Substitutions in a nanobody modelled against a plant ubiquitin-like domain

The target was a ubiquitin-like domain-containing protein from a flowering plant (Magnoliopsida), and the sequence used may represent one domain of it. The site comprised a group of strands near the N-terminus, an adjacent helix and parts of the C-terminal tail.

Target sequence: MAMFIRVKRSKTTYFIQCEPTEKILEIKQKLYSLIDEPVENQRLILLATGDILDDLKTLAEQKVENDAIVALTLRKGNNEFEDINIEKPEDHRNSSEVDAD

Starting nanobody (VHH) sequence: EVQLVESGGGLVQPGGSLRLSCAASGFTFSESLMSWVRQAPGKGLEWVAVITQSGSYTDYVDSVKGRFTISRDNAKKSLYLQMNSLRAEDTAVYYCARVEDAISLNGPAGSFVRGQGTLVTVSS

All structures and changes in binding described here were predicted, and none was measured. Residues are numbered sequentially along each chain, without an antibody numbering scheme. Each round modified the best design so far, called the reference, and was compared with it. Substitutions were always in the binder.

In the starting model, binder residues D101 and I103 in CDR3 formed main-chain hydrogen bonds with target Q17 and F15. Binder residues L33, V50, T52 and D59 gathered around target F15.

In round 1, A109K in CDR3 left predicted binding about the same. The alanine had no consistent partner, and the lysine only grazed target L34, apparently adding little to the interface.

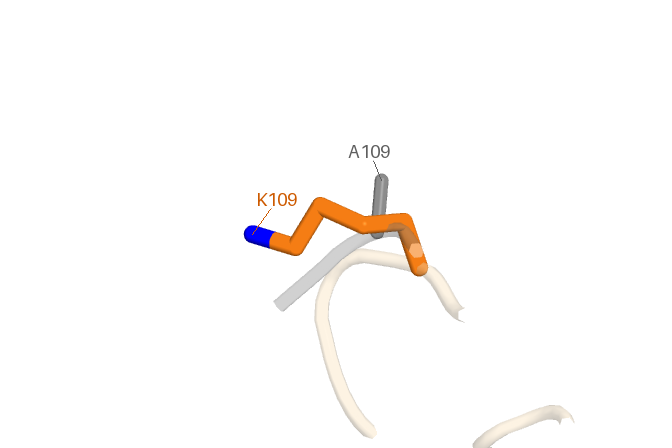
A109K is shown with the old side chain gray and the new one orange; target residues, blue in other close-ups, are too distant to be drawn. These views use one predicted model apiece and draw its polar contacts as dashes; the text follows the consensus of the predictions, so the two can differ.

In round 2, D101G was computed to be neutral. Glycine gave up the packing against target K30 but kept the main-chain hydrogen bond to target Q17, suggesting that the backbone mattered more here than the side chain.

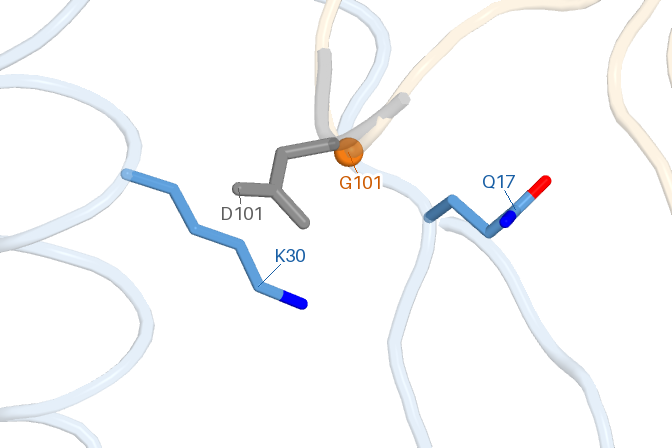
D101G is shown with target Q17 and K30.

In round 3, S104I made predicted binding much weaker. The serine had rested against target Y14, whereas the variant could not be placed reliably on the target. A bulky, branched side chain may not fit so close to the paired backbones.

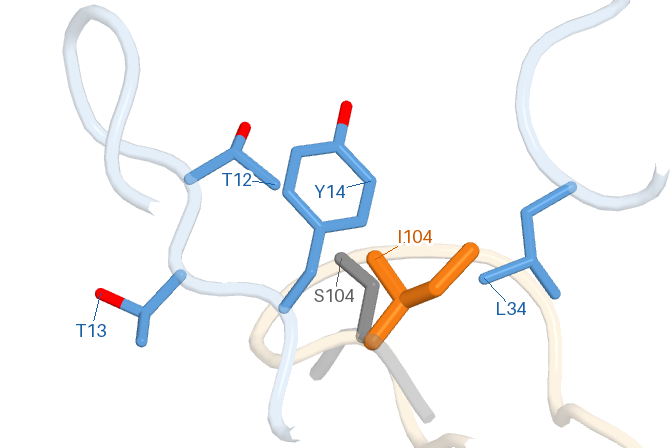
S104I is shown with target T12, T13, Y14 and L34.

Round 4 combined G55K, T58V, S104G and L105P, and came out about level in the prediction. Binder V58 gained packing against target R93, and binder P105 against target T12 and Y14. However, the hydrogen bonds from binder G55 to target N94 and from binder Y57 to target R6 disappeared, and binder G104 touched the target only lightly. Gains and losses may have cancelled, and the starting design remained the reference.

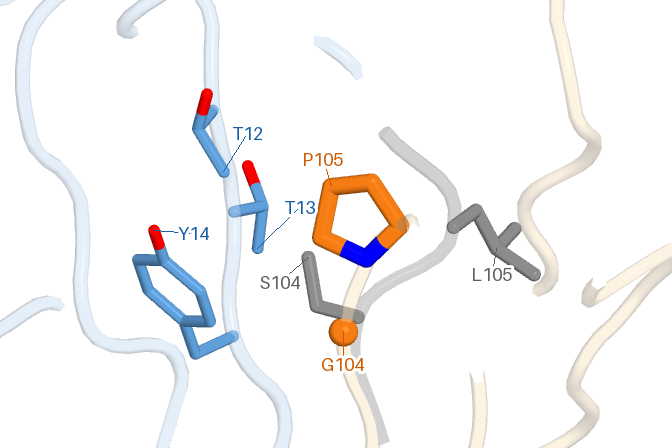
L105P and S104G are shown with target T12, T13 and Y14.

In round 5, N106E was computed to be favorable and was carried forward. Both side chains made only glancing contact with target K11 and T12, so no new contact explained the gain. Attraction between the added negative charge and the target lysine is plausible, although no salt bridge was modelled.

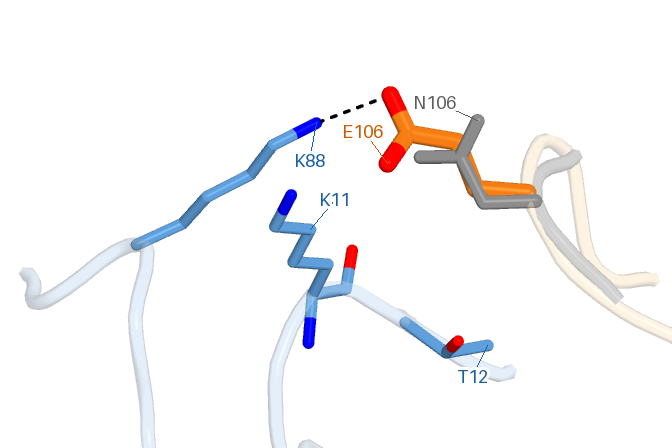
N106E is shown with target K11, T12 and K88.

In round 6, L33K in CDR1 sent computed binding sharply down. The leucine had packed against target F4, F15 and Q17, and with lysine no dependable binding mode emerged. The likely cause is the cost of burying a charge against two nonpolar rings.

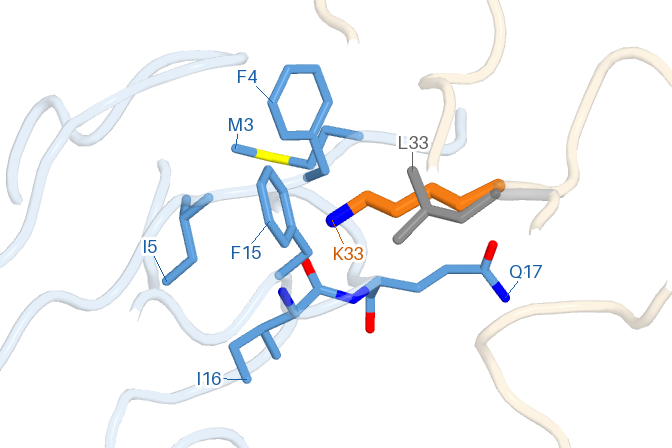
L33K, overlaid on the reference pose, is shown with target F4, F15 and Q17 among others.

In round 7, S32Y made predicted binding stronger and joined N106E in the reference. Like serine, tyrosine only brushed target Q17. Around it, binder E31 and Q53 gained hydrogen bonds to that glutamine while binder V99 lost one, so the ring may have acted indirectly by adjusting the neighbouring loops.

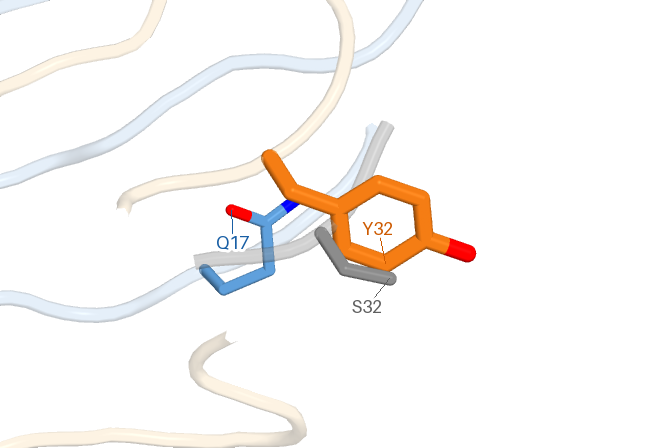
S32Y is shown with target Q17.

Round 8 combined S56F, V99T, D101G and G110S, and came out far behind in the prediction. Binder F56 packed against target R93 and formed a main-chain hydrogen bond with target N94, but CDR3 lost its packing against target K30 and I16. Binder positions 99 and 110 kept their faint contacts. D101G alone had been neutral earlier, which pointed to the other substitutions or to the combination.

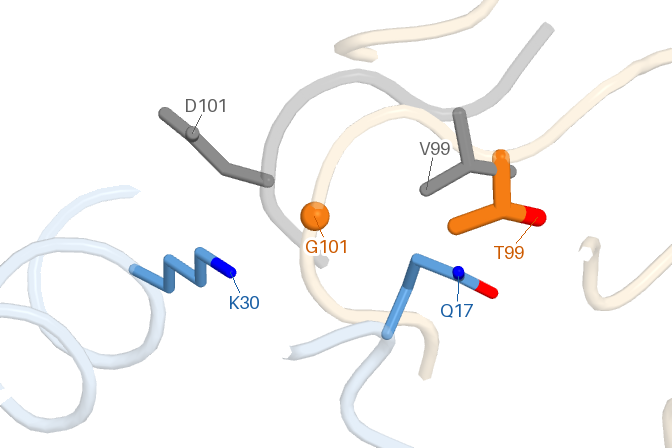
D101G and V99T are shown with target Q17 and K30.

In round 9, T52S, V99T, E106L and A109L together were computed to be strongly unfavorable. The model gave no trustworthy complex. The set trimmed binder T52, which had lain against target F4, and removed the glutamate introduced in round 5, but individual effects could not be separated.

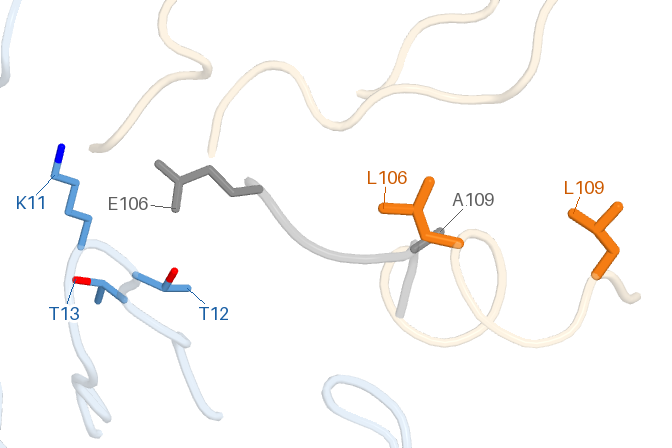
E106L and A109L, overlaid on the reference pose, are shown with target K11, T12 and T13.

In round 10, E31T, Y57E, A102Y and G110R made predicted binding much weaker. The variant's position on the target was uncertain. In the reference, binder E31 had packed against target A2, binder Y57 against target R6 and F15, and binder A102 against target I16 and L34, so several parts of the interface were altered at once.

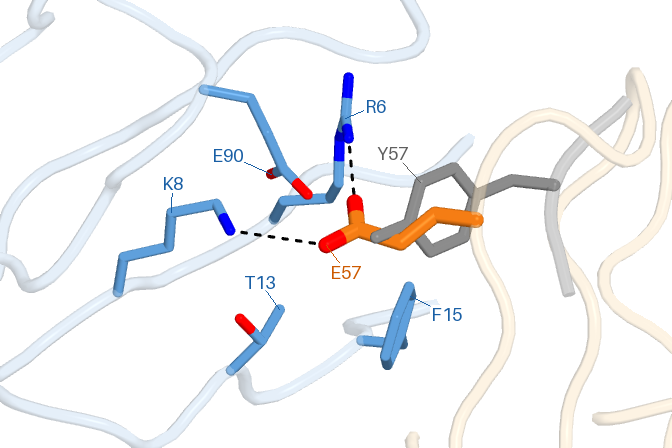
Y57E is shown with target R6, K8, T13, F15 and E90.

Round 11 applied A109K to the current reference, and computed binding went down. The lysine now packed against target L34 and formed a salt bridge with target D36. Meanwhile, hydrogen bonds to target Q17 passed from binder E31 and Q53 to binder V99 and E100. These contacts did not clearly explain the loss, but the contrast with round 1 suggested that the effect depended on the surrounding sequence.

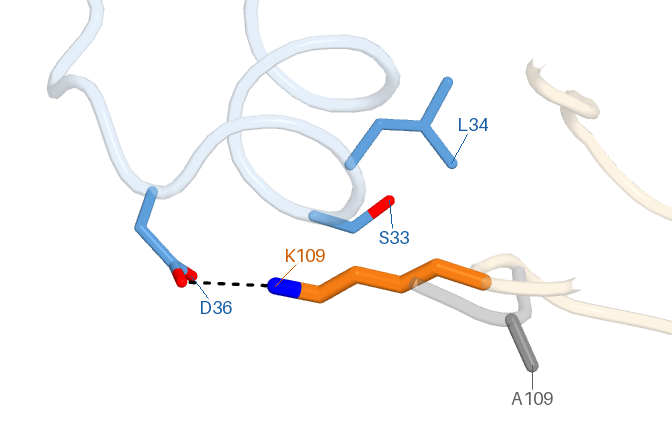
A109K is shown with target S33, L34 and D36.

In round 12, Y57D, D59F, E100T and I103F came out far behind in the prediction. Binder D57 lacked the tyrosine's contacts with target R6 and F15, and binder F59 lay against target A2, M3, F4 and N66 instead of F15. Binder F103 held on to target F15, but the nanobody shifted and its L33 left that ring. Disruption of this nonpolar cluster probably contributed.

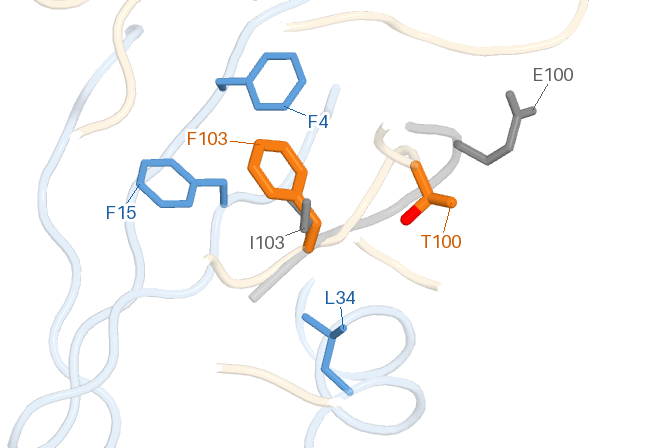
I103F and E100T are shown with target F4, F15 and L34.

In round 13, A102W was computed to be strongly unfavorable. The alanine's methyl group had nestled against target I16 and L34, where strand meets helix. Tryptophan yielded no reliable complex, most likely because that space could not hold its large ring.

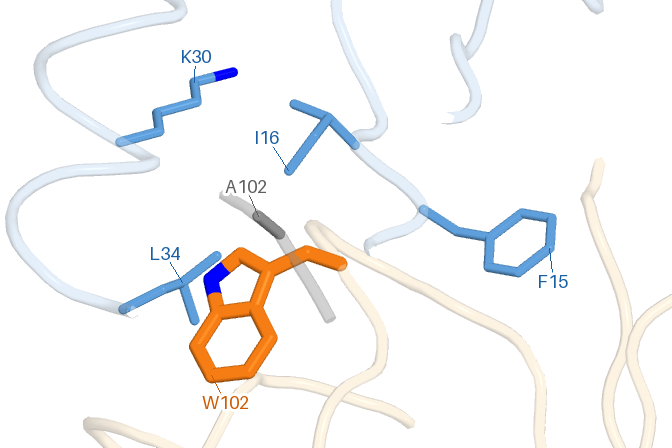
A102W is shown with target F15, I16, K30 and L34.

In round 14, Y32L made predicted binding weaker. Leucine packed more closely against target Q17 than tyrosine had, but the nanobody moved, and the hydrogen bonds to that glutamine changed partners as in round 11. Closer local packing apparently did not make up for the wider rearrangement.

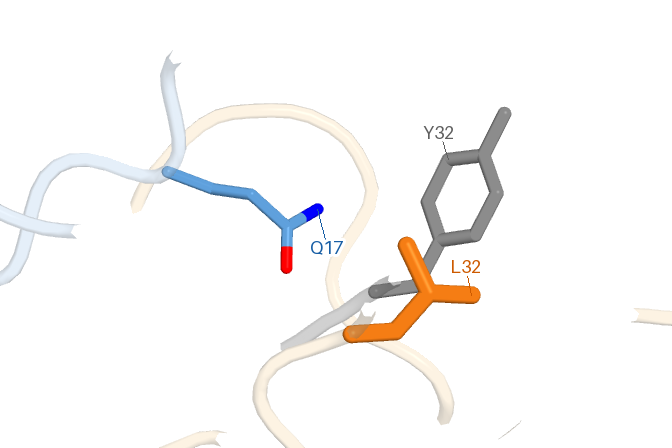
Y32L is shown with target Q17.

In round 15, G110N left computed binding essentially unchanged and was not retained. Both residues only skimmed target L34, consistent with a position at the rim of the interface.

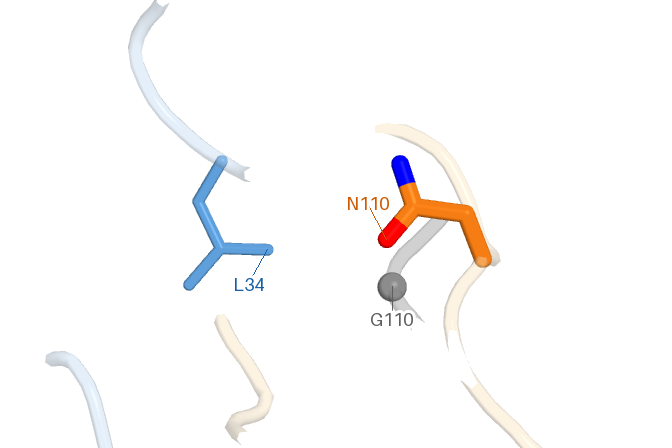
G110N is shown with target L34.

In round 16, Y32N, V50I, E100M and A109L sent computed binding far down. Binder I50 still packed against target F15, while binder L109 had no lasting contact. Target Q17 gained hydrogen bonds with binder N32, V99 and M100 and lost those with binder E31 and Q53. Binder D59 also came near target D91, a possible source of repulsion, but no single cause could be isolated.

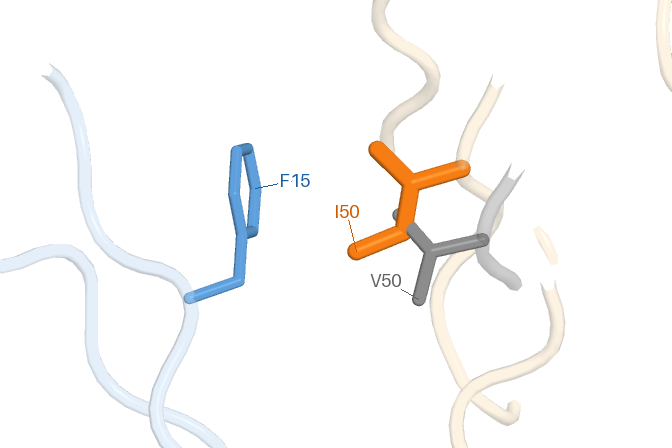
V50I is shown with target F15.

In round 17, Y32L, L33I, Y57V and T58K came out ahead in the prediction, and all four were retained. Binder K58 formed a salt bridge with target D99, where threonine had had no regular partner. Binder I33 kept its contacts with target Q17 but not those with F4 and F15, while binder V57 covered both rings and target R6. Hydrogen bonds to target Q17 switched as in rounds 11 and 14, so that switch was not in itself a sign of weaker predicted binding. Because Y32L alone had been unfavorable, the gain presumably came from its companions or from the combination.

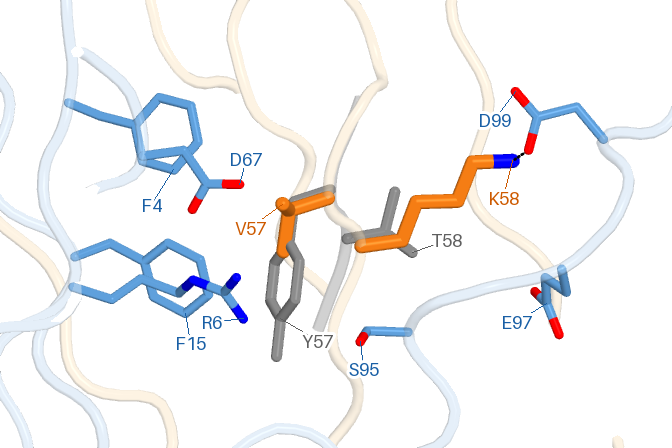
Y57V and T58K are shown with target F4, R6, F15 and D99 among others.

The round 17 design was the best overall, with a confidently modelled interface and much stronger predicted binding than the start. It differed from the starting nanobody by S32L, L33I, Y57V, T58K and N106E.

Final sequence: EVQLVESGGGLVQPGGSLRLSCAASGFTFSELIMSWVRQAPGKGLEWVAVITQSGSVKDYVDSVKGRFTISRDNAKKSLYLQMNSLRAEDTAVYYCARVEDAISLEGPAGSFVRGQGTLVTVSS

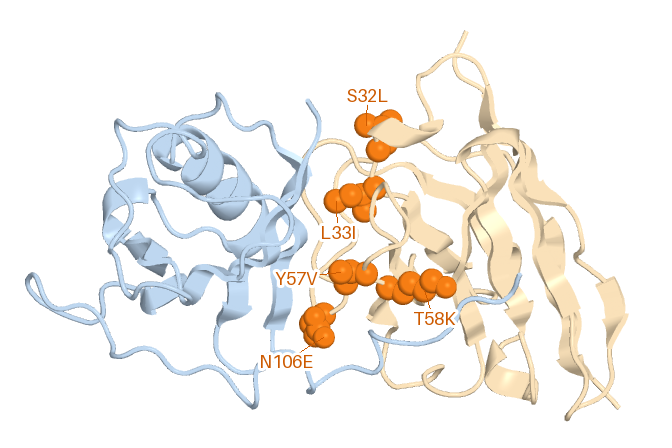
The final complex is shown with the target pale blue, the binder pale orange and the side chains that differ from the start as orange spheres.

Against this target, the predictions favor a binder whose positions 101 and 103 pair through the backbone with target Q17 and F15. Nearby side chains are best kept small, with alanine at binder position 102 facing target I16 and L34, and serine at 104 facing target Y14. The aromatic patch of target F4 and F15 suits uncharged packing residues such as binder V50, T52, V57 and I103. Leucine or isoleucine suits binder position 33, whose backbone also bonds to target Q17.

At the rim, the predictions favor glutamate at binder position 106 near target K11. The best model also paired binder K58 with target D99 and binder D59 with target R93, although neither bridge was tested alone, and the one from binder K109 brought no predicted benefit. The predictions argue against lysine at binder position 33 and bulk at 102 or 104. Acidic residues at binder position 57 also warrant caution, though they were tried only alongside other substitutions.